User: What surface of the target does this nanobody cover? The target is an HTH LytTR-type domain-containing protein from Cytophagales.

Target sequence: MINVLEFLQVGVIHEVVVGMKKDNVFEILKDIEDEILLELPNHQAFAYEGLEFVFYEQDLKTVSIKMENQPVAIIDSGRERLKLSYDTTIYEVINVLNKVGVVWEFYQPFCVQRQIAIMTEGEVLLFFTFGAEGKMEKIERRIDAATPSSLRSRLRAAQQLNNN

Starting binder: QVQLVESGGGLVQAGGSLRLSCAASGITFSLYEMGWYRQAPGKERELVAGISSDSGKTYYADSVKGRFTISRDNAKNTVYLQMNSLKPEDTAVYYCAAVTYEDPTRYYWGQGTQVTVSS

Model: It covers a face of beta strands and an adjoining loop. Target L38, L40, V54 and Y56 offer nonpolar surface, the loop carries P41, N42 and H43, and charged residues include E52, K138 and R142. Numbering is sequential along each chain. All structures and binding outcomes here are predictions from modelled complexes, not measurements.

User: The first design has E33K, G50D, I51V and D103G. Binder E33 hydrogen-bonds to target N42 and H43, binder G50 and I51 graze target P41, and binder D103 forms a salt bridge with target K138. How does its affinity compare with the start?

Model: It is predicted to fall far short, with no reliable pose. Reversing the charge at 33 may break the loop bonds, though no replacement is isolated.

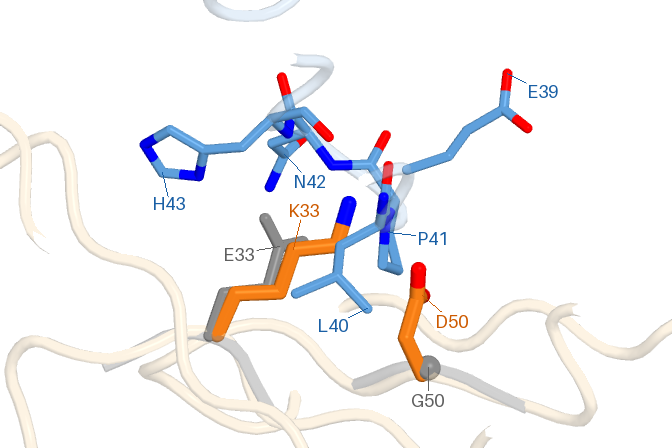
E33K and G50D overlaid on the earlier pose by target P41, N42 and H43, with old side chains gray, new ones orange and target residues blue. These views use one predicted model apiece and draw its polar contacts as dashes; only those that persist from model to model count as bonds in the text.

User: Binder G50 skims target P41, and binder P104 rests on target V54 and K61. Does G50L with P104E improve or worsen binding?

Model: It greatly worsens predicted binding, and the placement is uncertain. Leucine may crowd the loop, or glutamate may bring charge where proline supplies nonpolar packing.

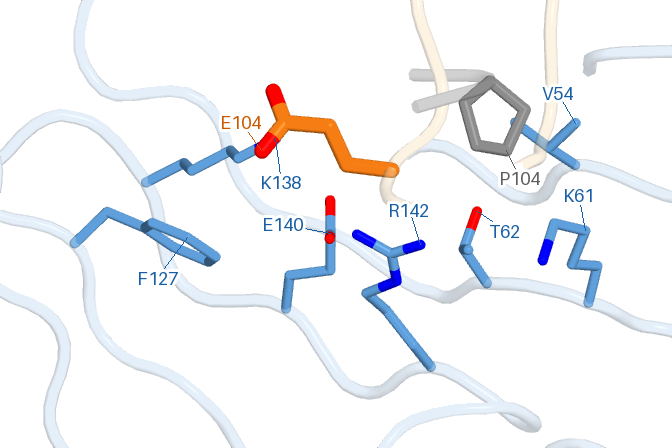
P104E overlaid on the earlier pose near target V54, K61 and E140.

User: Binder G35 only brushes target L40. Is binding stronger or weaker with G35V?

Model: Much weaker, by prediction. No dependable complex emerges, which suggests too little room for a branched side chain.

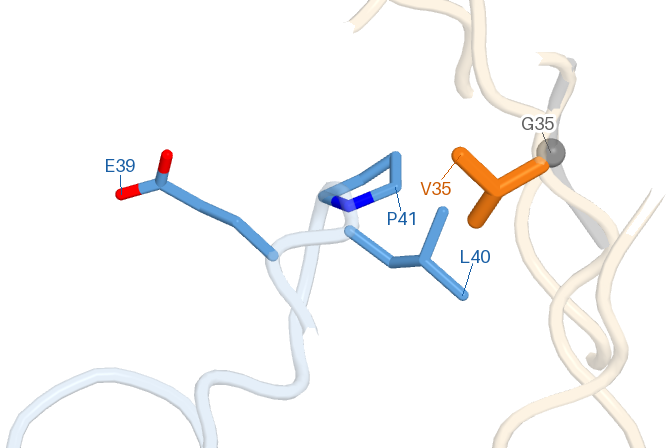
G35V overlaid on the earlier pose beside target L40.

User: Binder E33 bonds to the target loop, and binder A97 grazes target L38. Will the target be bound less tightly after E33M and A97G?

Model: Yes, far less tightly in the model, with no settled pose. Methionine cannot reproduce glutamate's hydrogen bonds, a plausible cause, though A97G may contribute.

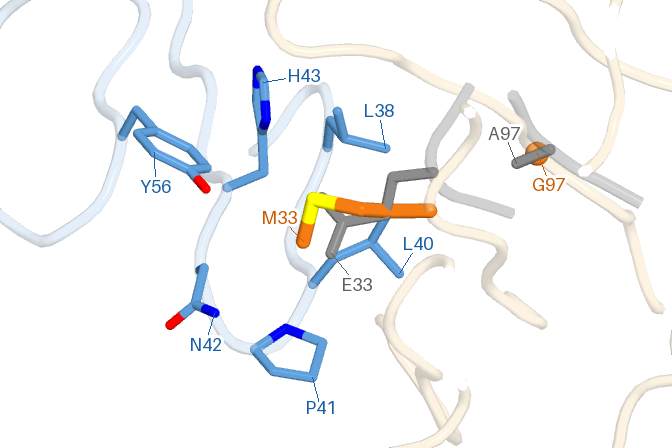
E33M and A97G with target L38, N42 and H43.

User: Binder T105 touches target T62 and hydrogen-bonds to K66, K138 and E140, while binder R106 just reaches target K66. Is binding better with T105K and R106L?

Model: Yes, it is predicted to be better, and both carry forward. Binder L106 takes over from P104 against target V54, while binder K105 only grazes target K66. Binder Y101 gains a backbone bond to target R142. The binder's CDR3 loop seems to resettle around a nonpolar contact, though neither replacement can be credited alone.

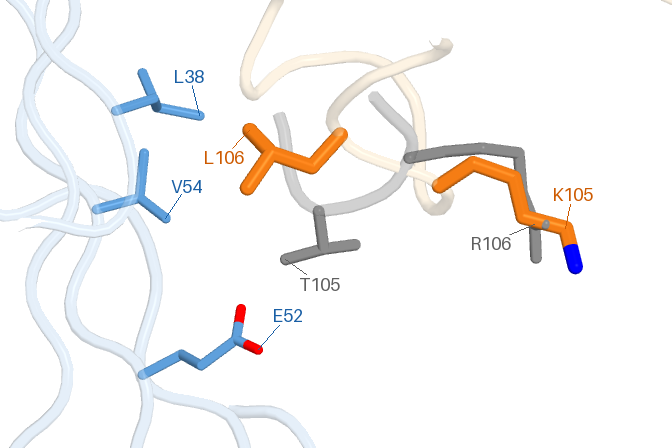
T105K and R106L near target L38, E52 and V54, with the old binder overlaid on the new pose.

User: Binder Y101 lies against target H43, Y56 and K61, and both it and E102 make backbone bonds to target R142. Binder G50 and T100 skim the target loop. Does a design with G50S, T100S, Y101I and E102G lose affinity?

Model: Yes, a large loss is predicted, without a trustworthy pose. Removing the aromatic ring and adding a flexible glycine could each unsettle CDR3.

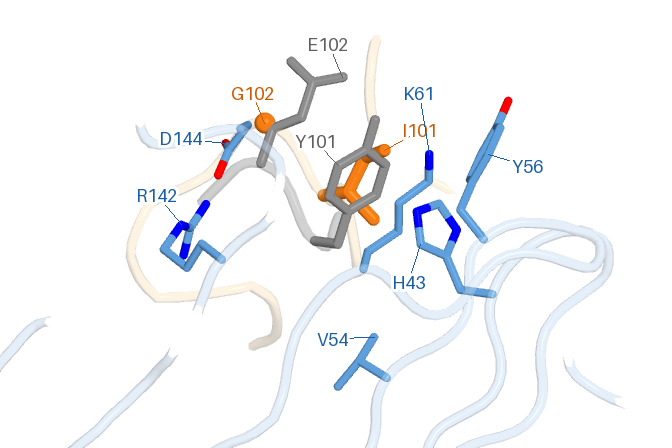
Y101I and E102G with target Y56, K61 and R142.

User: Binder P104 now sits on target F110, with a backbone bond to K138. How does P104L compare with the best design so far?

Model: Its predicted affinity matches closely, so it is not kept. Leucine retains those contacts and adds target F127 and R142, without evident benefit.

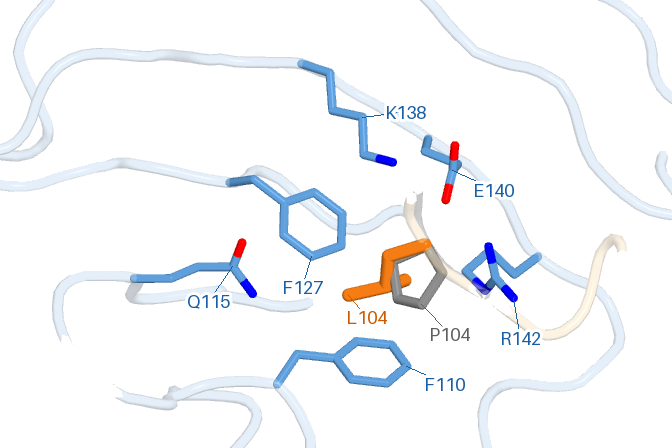
P104L with target F110, F127 and R142.

User: With binder G35 still near target L40 and binder P104 on target F110, do G35S and P104V improve or worsen binding?

Model: Neither; the pair looks neutral in the model and is dropped. Valine adds target F127 and R142, and serine still only brushes target L40. Serine is probably small enough for position 35.

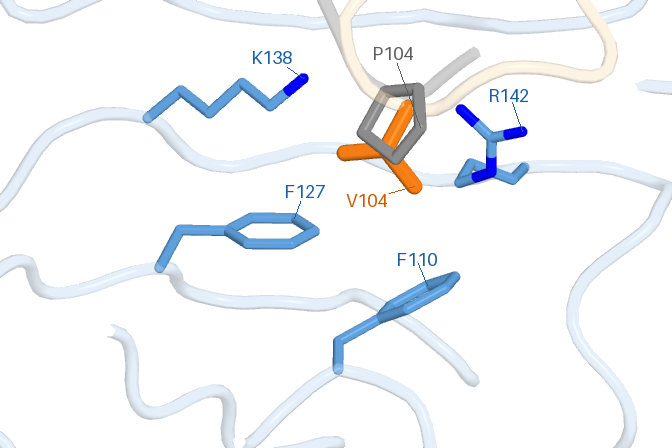
P104V with target F110, F127 and R142.

User: Binder Y107 leans on target L38. Is binding stronger or weaker with Y107E?

Model: Stronger, by prediction, making this the best design so far. Glutamate hardly reaches target L38, so the contacts do not explain the gain.

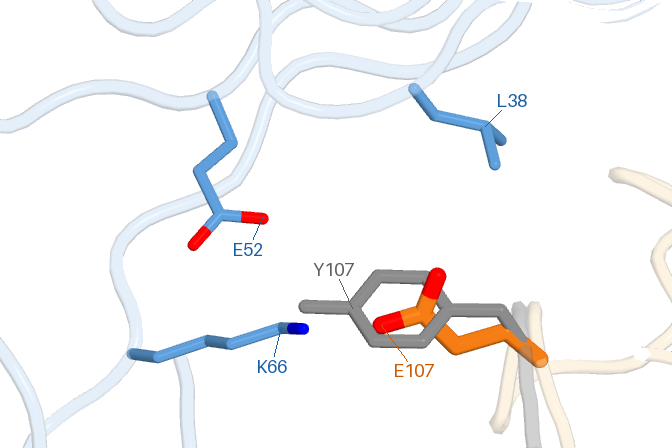
Y107E with target L38, E52 and K66.

User: Binder E33 bonds to target N42 and H43, and binder V99 nestles against target L38, L40 and H43. Binder T100 and D103 graze target H43 and R142, respectively. Will binding be less tight after E33Y, V99L, T100N and D103Q?

Model: Yes, it is expected to be far less tight, and no pose is reliable. Larger residues at 33 and 99 may disrupt the fit at the loop, but the four effects cannot be separated.

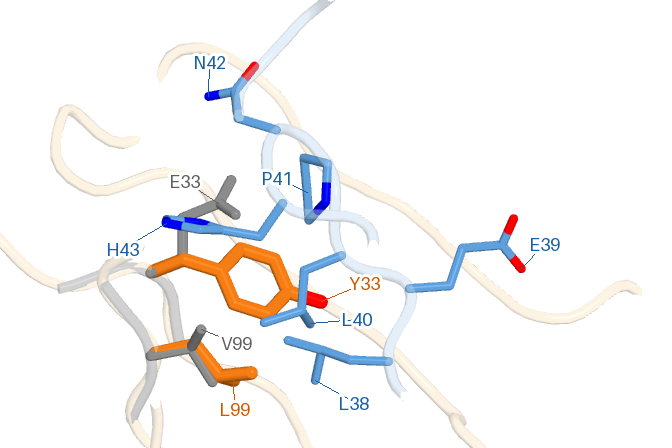
E33Y and V99L overlaid on the earlier pose by target L38, L40, N42 and H43.

User: Binder D103 has only a glancing contact with target R142. Is binding better with D103G alone?

Model: No, it is predicted to be far worse. Glycine makes backbone bonds to target R142 and D144, but binder Y101 loses its own to target H43 and R142, and binder L106 leaves target V54. Aspartate may help hold CDR3 in shape.

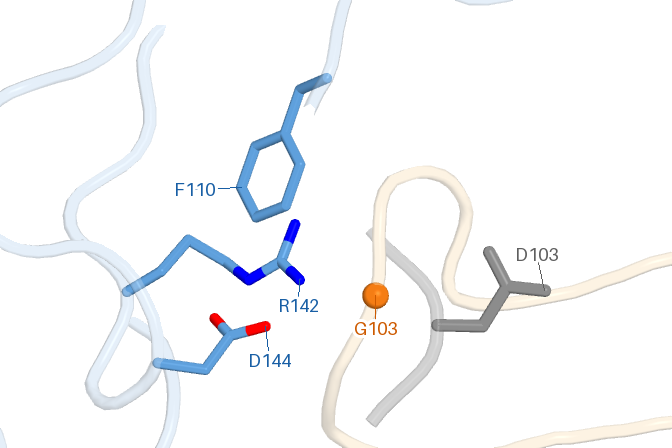
D103G near target R142 and D144, with the old binder overlaid on the new pose.

User: Binder E102 makes a backbone bond to target R142. Does the E102L design lose affinity?

Model: No, predicted affinity is preserved, though the replacement is not kept. The bond survives, presumably because it does not need the glutamate side chain.

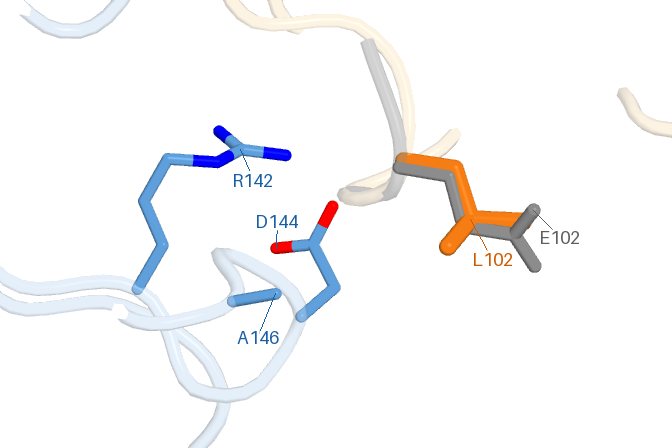
E102L with target R142 and D144.

User: Binder P104 now touches target F110 and F127. How does P104L compare with the best design so far, now that E107 is present?

Model: Computed binding is again about equal, so proline stays. Leucine adds contact with target R142 and keeps the backbone bond to K138, suggesting either residue suits this patch.

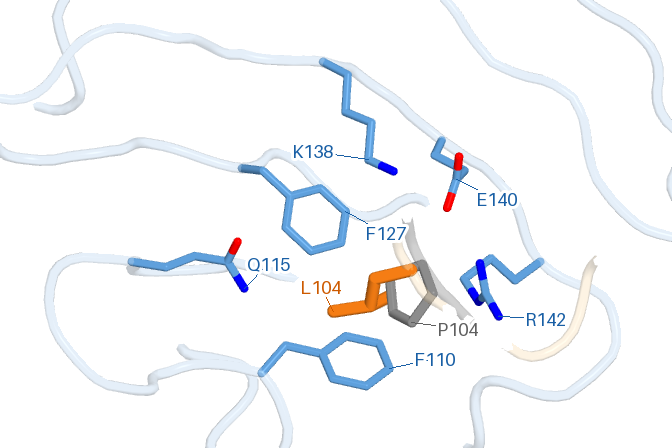
P104L with target F110, F127, K138 and R142.

User: Binder G35 remains at the edge of target L40. Does G35L improve or worsen binding?

Model: It sharply worsens predicted binding, leaving no credible pose. With valine also unfavorable and serine tolerated, a size limit is the likely reason.

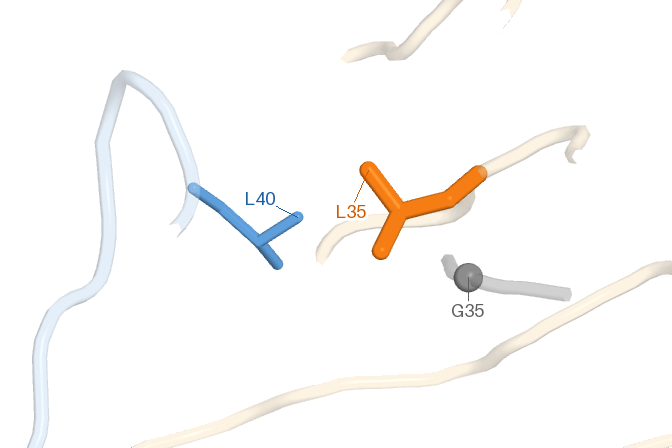
G35L beside target L40.

User: Binder E102 bonds to target R142, binder P104 rests on target F110 and F127, binder E107 skims target L38, and binder Y108 has no consistent contact. Is binding stronger or weaker with E102S, P104L, E107Y and Y108V?

Model: Stronger, by prediction, and all four carry forward. The restored Y107 lies against target L37 and E52, hydrogen-bonding to the latter. Binder L104 adds target R142, while binder S102 makes only light contact and V108 none that persists. Binder Y37 and L47 gain packing on target L40 and P41, respectively. Since P104L alone looks neutral and Y107E helps in the earlier design, the gain probably depends on the combination.

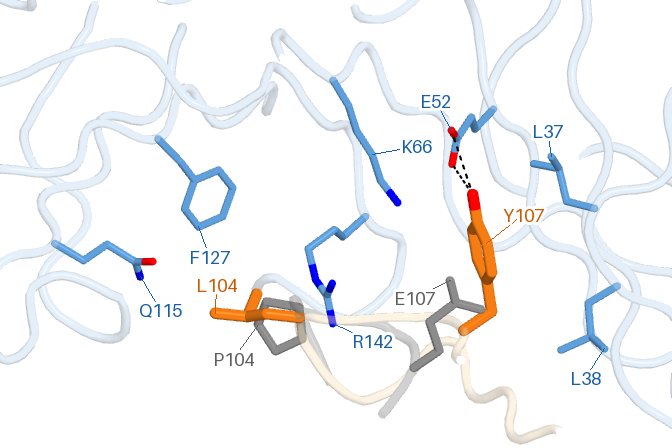
P104L and E107Y with target L37, E52, F127 and R142.

User: Binder L104 fits against target F110, F127 and R142. Will the target be bound less tightly after L104Y?

Model: Yes, far less tightly in the model. Tyrosine keeps target F110 but trades F127 and R142 for V112 and Q115, and binder Y37, L47 and A97 lose packing. The ring may be too large, shifting the binder.

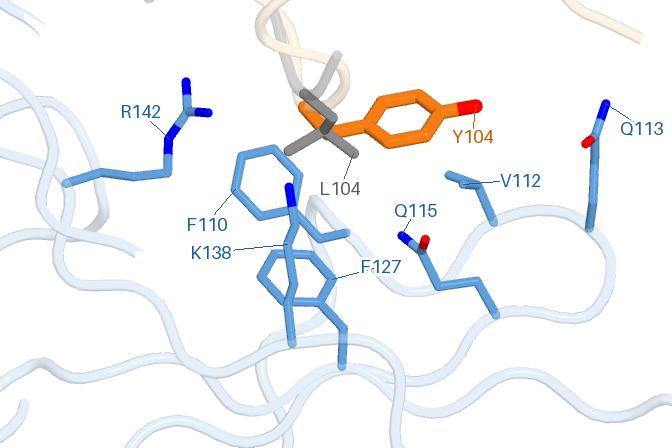
L104Y with target F110, V112, Q115 and F127.

User: Binder T100 scarcely meets target H43. Is binding better with T100L?

Model: No, it is predicted to be much worse. Leucine also just grazes target H43, while binder Y37, L47 and A97 lose packing on target L40, P41 and L38. Threonine may support the shape of CDR3, as the local contact explains little.

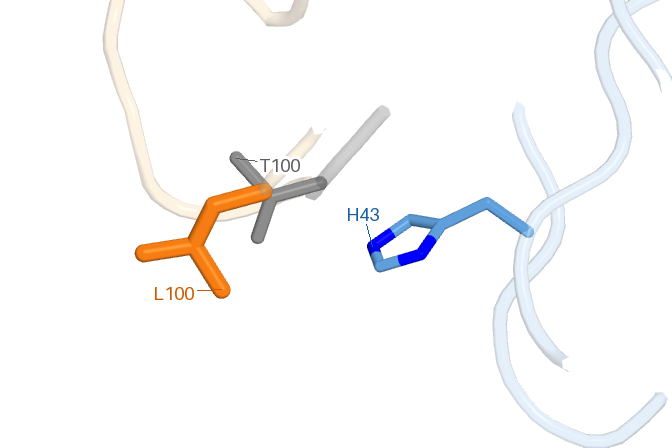
T100L beside target H43.

User: Which design is best overall, and what does this target want from a binder?

Model: The best carries E102S, P104L, T105K, R106L and Y108V, with tyrosine back at 107. It is predicted to bind far better than the start, with a confidently modelled interface.

Final binder: QVQLVESGGGLVQAGGSLRLSCAASGITFSLYEMGWYRQAPGKERELVAGISSDSGKTYYADSVKGRFTISRDNAKNTVYLQMNSLKPEDTAVYYCAAVTYSDLKLYVWGQGTQVTVSS

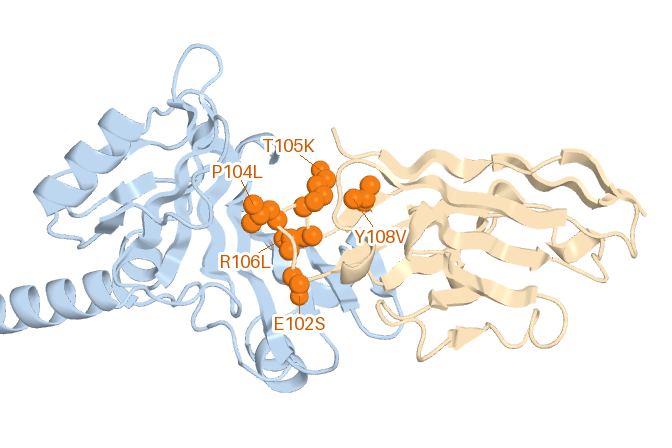
The final complex, with the target pale blue, the binder pale orange and side chains that differ from the start as orange spheres.

The predictions favor keeping binder E33 to hydrogen-bond with target N42 and H43, and binder Y101 against target Y56 and K61, though neither is replaced alone. Binder Y37, L47, A97 and V99 supply nonpolar cover for target L38, L40 and P41. The favored designs put leucine at binder 106 on target V54, and a modest nonpolar residue (proline, valine or leucine) at binder 104 on target F110 and F127. Binder position 102 tolerates change, while the preference at 107 seems to depend on its neighbors.

They disfavor anything larger than serine among the residues tried at binder 35, along with tyrosine at 104, leucine at 100 and glycine at 103. Binder G35, T100 and D103 are worth keeping even though they touch the target only lightly.